The target is the SUKH-4 immunity protein from Caulobacteraceae.

Target sequence: MLPSWRGKMTPEDFKKLWEADGDQLIPVSAEEVASIEIPASAKVFLELAGLPEEAAPYLSFDPNSRGQPTDPIRLAMKRPDVLVVGSNAVGDPVAIRADGALVYLDHDANFAEFYINKDVETFAETSLRMRNLIAAAQRVGGPDAYLDGLVPAVLRDEFRAFLAANDPVALEPEALWFNEIASWAVGGANHP

Starting minibinder: LLREFGKEAVERLKKSDNPKDRELYEALKRMDEISSDPNLSPDGYEELKRLHARVMELRPQRRQ

Computed backbone of the complex, before any changes:
């Protein structure tokens, strides 16, 4: 159960909540975070908690998904100013910008940025809420519910309300969370 | 492994009598295999893109 929202997700709370069910966080080493200019709070979060090994939708933050600066895709994107932390469903780099925002860099669109979240703390909270939403949808609609994209309106509305209050850019067209929400087949208010 | 759907749901796709469900399973399985490769080639990126598009096409059809 997520606590009431009262401020930014802390690394300690994220670690407790994410790992409670056996899911893994993958920390970013102090050496890696020191190598790039991102906000100090993001560096601390990445060192003390890390990012989910895997998180919906299709995000991977394990060492292979982070890759190396010498990887061909990393060289082709020509963005030494960002910290690559993972990848999406189609292998686009997921990265943290100098202002702290998370984006993915679409390799088919000349590495155009697409927004994920305003900072790593908000991404962590959003990922927790997404994991809980999937579990709740499956409790209501059965174990195939999320595979089928069946999300009760009340769960969708709660998720959207969180983003609207804390990271409204994530609800703009083409943002990662906007696209995920848009993919759902929402059946009215038939799910309490 | 695409854990957001749940291991049981993915295994049910594997064993389904519906050939589109089995195709969805194979697409998800193949995406997981390709994305685990630390030296992903340009052909691998194209295959991931094709598979992801097919997954997004097949998932809504399950509701039909």
């Amino acid at each position: 159960m997520l606590p009431s929202w009262r401020g930014k997700m802390t690394p300690e709370d994220f670690k407790k909540l994410w790992e409670a069910d056996g899911d893994q966080l993958i920390p970013v080493s102090a050496e890696e975070v020191a190598s790039i200019e991102i906000p100090a709070s993001a560096k601390v979060f990445l060192e003390l908690a890390g990012l989910p090994e895997e998180a919906a939708p299709y995000l991977s933050f394990d060492p292979n998904s982070r890759g190396q600066p010498t990887d061909p895709i990393r060289l082709a994107m020509k963005r030494p100013d960002v910290l690559v932390v993972g990848s999406n469903a189609v292998g686009d780099p997921v990265a943290i910008r100098a202002d702290g925002a998370l984006v993915y860099l679409d390799h088919d669109a000349n590495f155009a940025e697409f927004y994920i979240n305003k900072d790593v703390e908000t991404f962590a909270e959003t990922s927790l809420r997404m994991r809980n939403l999937i579990a709740a949808a499956q409790r209501v609609g059965g174990p195939d519910a999320y595979l089928d994209g069946l999300v009760p309106a009340v769960l969708r509305d709660e998720f959207r309300a969180f983003l609207a209050a804390n990271d409204p850019v994530a609800l703009e067209p083409e943002a990662l969370w906007f696209n995920e929400i848009a993919s759902w087949a929402v059946g009215g208010a038939n799910h309490p | 492994l695409l854990r957001e759907f749940g291991k049981e749901a993915v295994e049910r796709l594997k064993k389904s009598d519906n050939p589109k469900d089995r195709e969805l399973y194979e697409a998800l399985k193949r995406m997981d295999e390709i994305s685990s490769d630390p030296n992903l080639s340009p052909d691998g990126y194209e295959e991931l893109k094709r598979l992801h598009a097919r997954v997004m096409e097949l998932r809504p059809q399950r509701r039909q």

Every structure and outcome here is predicted; none comes from a measurement.

## Candidate 1: H52F

With H52F, predicted binding goes down sharply. In the binder's third helix, H52 rests against target A89 and V90. Phenylalanine keeps both and adds target Y58, while binder R3 loses its salt bridge to target E54 and binder R63 loses some packing. Histidine's polarity may matter here.

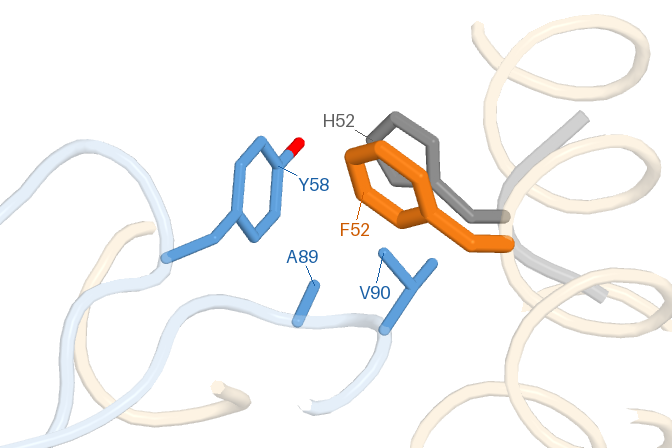
H52F beside target Y58, A89 and V90, with the old side chain gray, the new one orange and target residues blue. These views use one predicted model apiece and draw its polar contacts as dashes; the text goes by what most predictions agree on, which may be fewer bonds.

## Candidate 2: R3A + R12F

If R3A + R12F is made, binding is likely to be far poorer. In the parent, R3 in the opening loop pairs with target E53 and E54, and R12 in the first helix with target D144. Neither replacement can form salt bridges, a plausible reason why no reliable complex emerges.

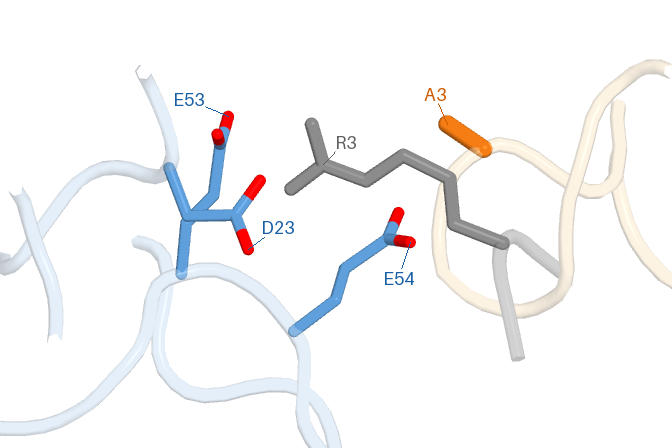
R3A near target D23, E53 and E54, overlaid on the parent's pose.

## Candidate 3: L2R + R3M + R59Q

Relative to the parent, L2R + R3M + R59Q greatly weakens the predicted association. Binder L2 has no lasting contact, but R3 carries salt bridges, and R59 in the third helix hydrogen-bonds to target Y58 and the backbone of Y146 and L147. The candidate's placement is uncertain, and losing either arginine could be responsible.

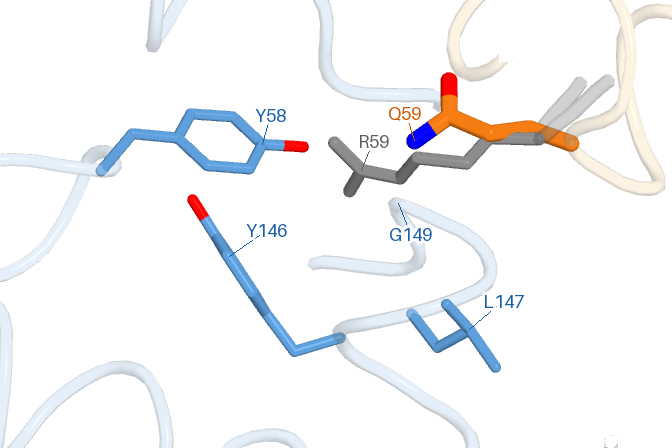
R59Q near target Y58, Y146 and L147, overlaid on the parent's pose.

## Candidate 4: P38G

Under P38G, computed affinity moves upward. This loop position only grazes target N64, before and after, though binder M56 now meets target Y58. Glycine's flexibility may let the helices settle differently. G38 is carried forward.

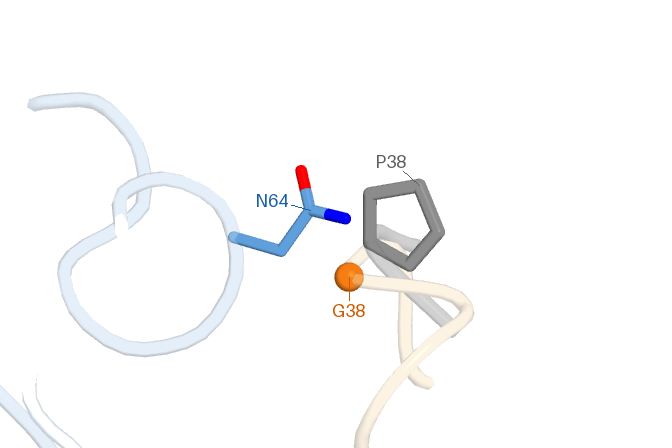
P38G beside target N64.

## Candidate 5: E4R + L13F

E4R + L13F is predicted to destabilize the complex severely. Binder E4 lies along target A56, P57 and Y58, hydrogen-bonding to the Y58 backbone, while binder L13 touches target L147. Both replacements are bulkier and one reverses a charge, but without a dependable pose the cause stays open.

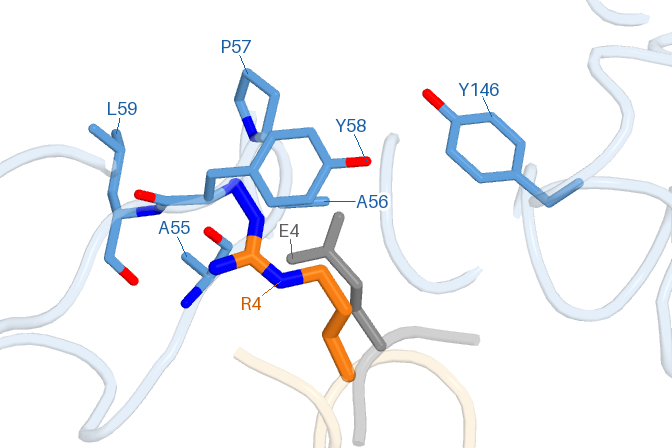
E4R near target A56, P57 and Y58.

## Candidate 6: H52F

Against the parent, which now carries G38, H52F likely loses on binding by a wide margin. The ring again adds target Y58 to A89 and V90. The binder shifts, and its R62 and R63 lose packing and a hydrogen bond, respectively, at target D148. A local gain seems to cost contacts elsewhere.

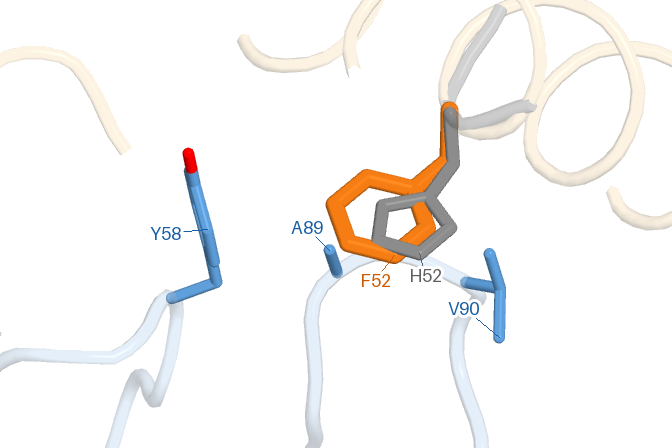
H52F among target Y58, A89 and V90.

## Candidate 7: R12K

With R12K, expected binding falls steeply. Lysine preserves the salt bridge to target D144 but not arginine's packing against it, and binder R62 stops packing against target D148. Charge alone appears insufficient; arginine's broad, flat tip may fit better.

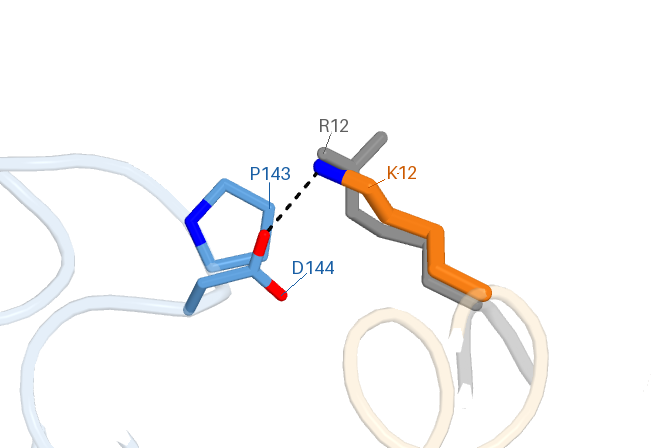
R12K beside target P143 and D144.

## Candidate 8: L1K + A9S + L13W

Binding is likely to be much poorer with L1K + A9S + L13W. Each new side chain adds a hydrogen bond to the target: K1 to S60, S9 to the P143 backbone and W13 to D144. However, binder R12 and R62 lose packing on target D144 and D148, and binder R59 loses its bond to target Y58. The new bonds may displace more valuable contacts.

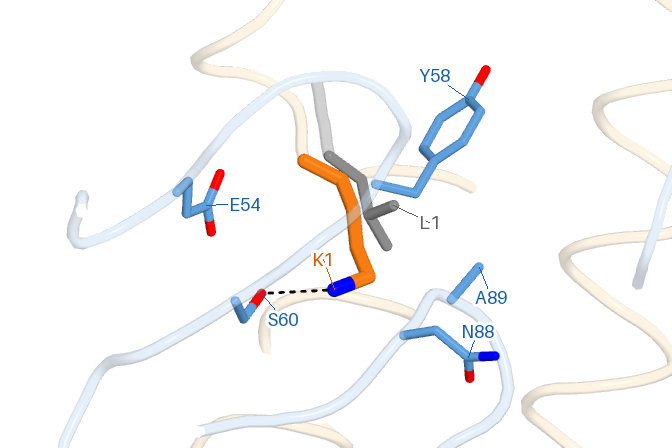
L1K near target E54, Y58 and S60.

## Candidate 9: M56S + R63H

Compared with the parent, M56S + R63H weakens the modelled association. Both sit late in the third helix. Serine gives up methionine's contact with target Y58. Histidine still touches target D148 and L150, but loses A185 and the bond to the D148 backbone. Both side chains may simply be too short.

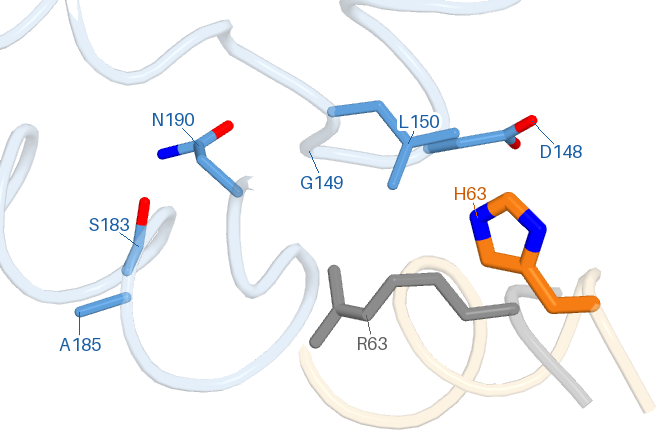
R63H near target D148, L150 and A185.

## Candidate 10: L24Y + G38V + R63N

Under L24Y + G38V + R63N, predicted affinity drops a long way. In the parent, L24 and G38 merely brush target L147 and N64, while R63 engages target D148, L150 and A185. No trustworthy pose results, so added bulk, a stiffer loop and the lost arginine all remain suspects.

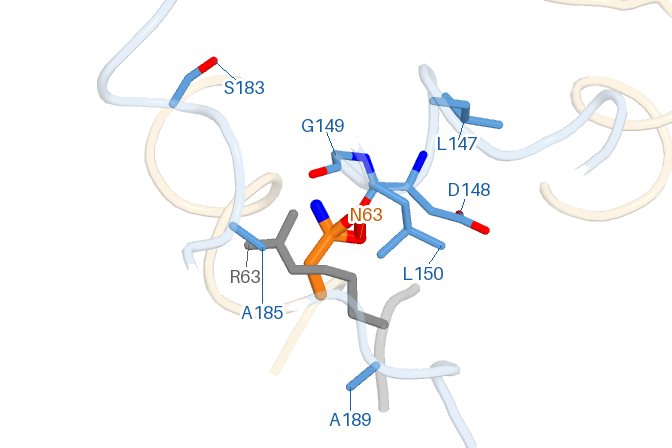
R63N near target D148, L150 and A185.

## Candidate 11: E4Q + L40K + P42I

E4Q + L40K + P42I stabilizes the modelled complex. Binder Q4 keeps the bond to the target's Y58 backbone, loses touch with P57 and sheds a negative charge, which may suit this acidic neighbourhood.

Two previously idle binder positions join in: K40 in the loop bonds to the target's N64 backbone, and I42 in the third helix leans on target P72. Binder Y45 also gains a hydrogen bond to target D71. No single change can be credited, and all three enter the parent.

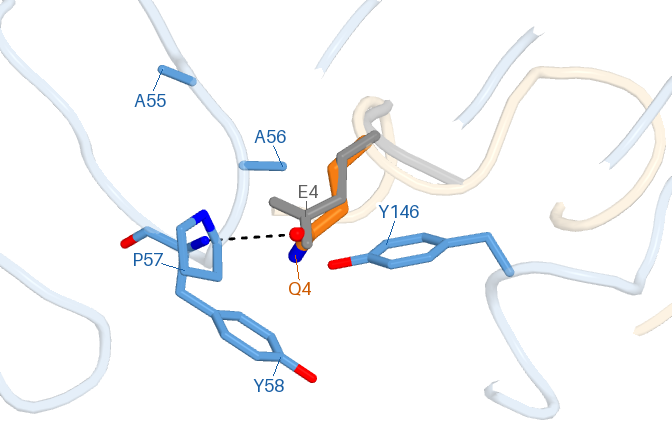
E4Q beside target A56, P57 and Y58.

## Candidate 12: L1F + H52Y

Against the parent, L1F + H52Y likely wins on binding. Binder F1 retains leucine's contacts with target E54 and Y58 and extends to N88 and A89. Binder Y52 adds target Y58 to A89 and V90. Elsewhere, binder S35 bonds to target S65 and binder M56 reaches target A189, while binder F5 leaves target Y58.

Phenylalanine at 52 touched the same residues and fared much worse, so tyrosine's hydroxyl may matter, though F1 or the newer parent could equally explain the difference. Both changes stay.

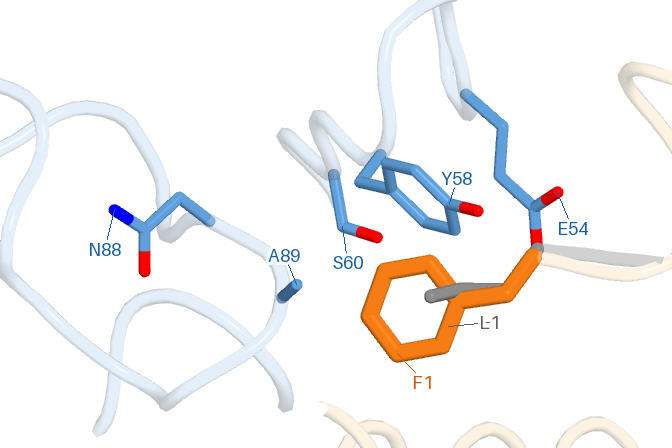
L1F near target Y58, N88 and A89.

## Candidate 13: R12A + Y45F + L48Q

With R12A + Y45F + L48Q, computed binding goes down. Binder A12 forfeits the salt bridge to target D144. Binder F45 still meets target I73 and G91 but has no hydroxyl for D71. Binder Q48 keeps target V90 and adds a bond to the A89 backbone, apparently too little compensation, especially as binder I42 and M56 also lose packing.

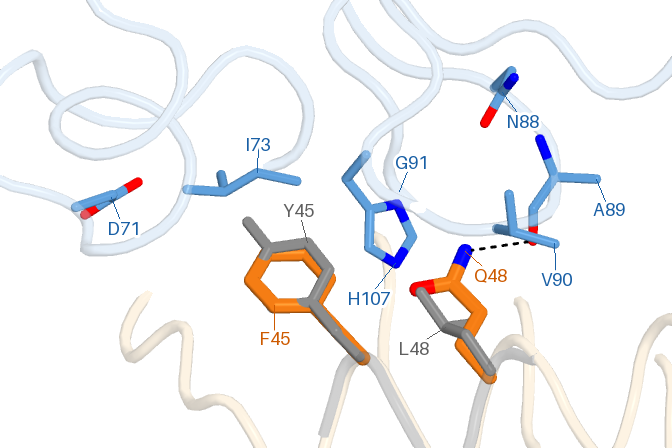
Y45F and L48Q near target D71, I73, A89 and V90.

## Candidate 14: R59M

If R59M is made, binding is likely to be poorer. Methionine keeps contact with target L147 but cannot reproduce arginine's hydrogen bonds to target Y58 and the Y146 and L147 backbone. Binder Y45 also lets go of target D71. This site seems to need a donor as well as length.

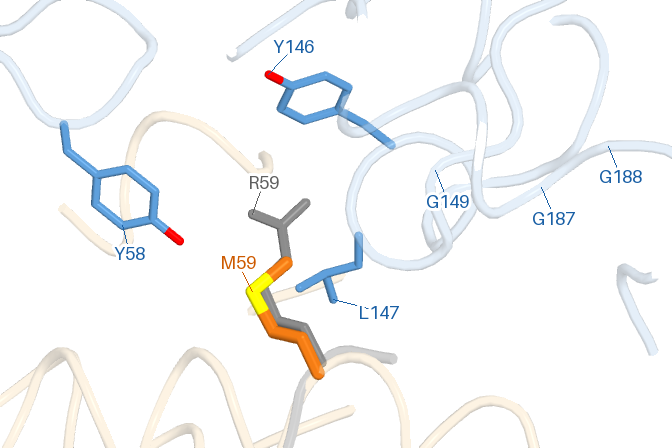
R59M near target Y58, Y146 and L147.

## Candidate 15: D37V

Relative to the parent, D37V leaves the predicted association about the same. Either loop residue only skims target N64. Binder G38 and N39 gain bonds to target Q68 and T70, while binder S35 and K40 lose theirs to target S65 and N64, perhaps an even trade. D37 stays.

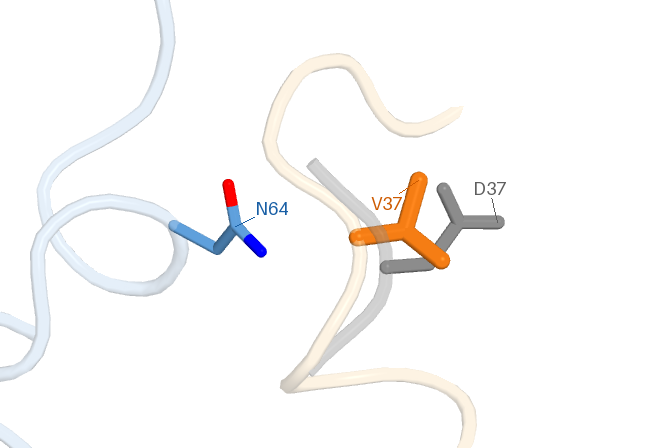
D37V beside target N64.

## What this target wants

Candidate 12 is the best overall, combining L1F, E4Q, P38G, L40K, P42I and H52Y. Its interface is confidently modelled, and it is predicted to bind far better than the start.

Final sequence: FLRQFGKEAVERLKKSDNPKDRELYEALKRMDEISSDGNKSIDGYEELKRLYARVMELRPQRRQ

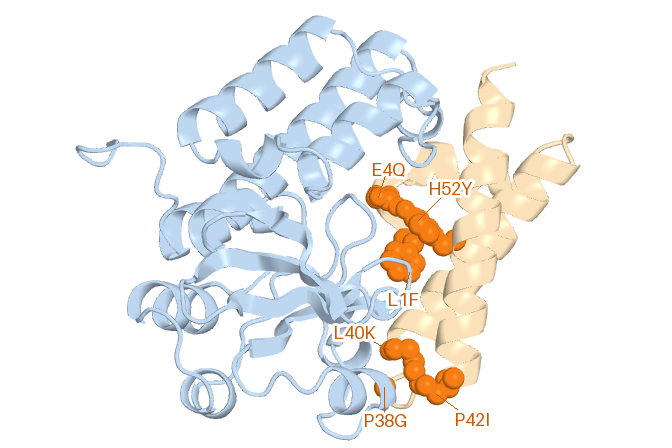
The final complex, with the target pale blue, the binder pale orange and side chains that differ from the start as orange spheres.

The predictions favor arginine at binder position 12, against target D144, and at 59, bonding to target Y58 and the Y146 and L147 backbone. Single changes support both. Binder R3, K49 and R62 supply further salt bridges to this acidic surface, and R63 packs against target D148 and L150.

Around target Y58, A89 and V90, they favor the aromatic pair F1 and Y52, alongside Q4 and the long, nonpolar M56. Glycine suits binder position 38. Nearby, K40, I42 and Y45 offer target N64, P72 and D71 a donor, a hydrophobic contact and a hydroxyl, respectively, though these were tested only in combinations.

The predictions discourage phenylalanine at 52 on its own, replacing the interface arginines (even with lysine at 12), and adding contacts at the expense of established ones.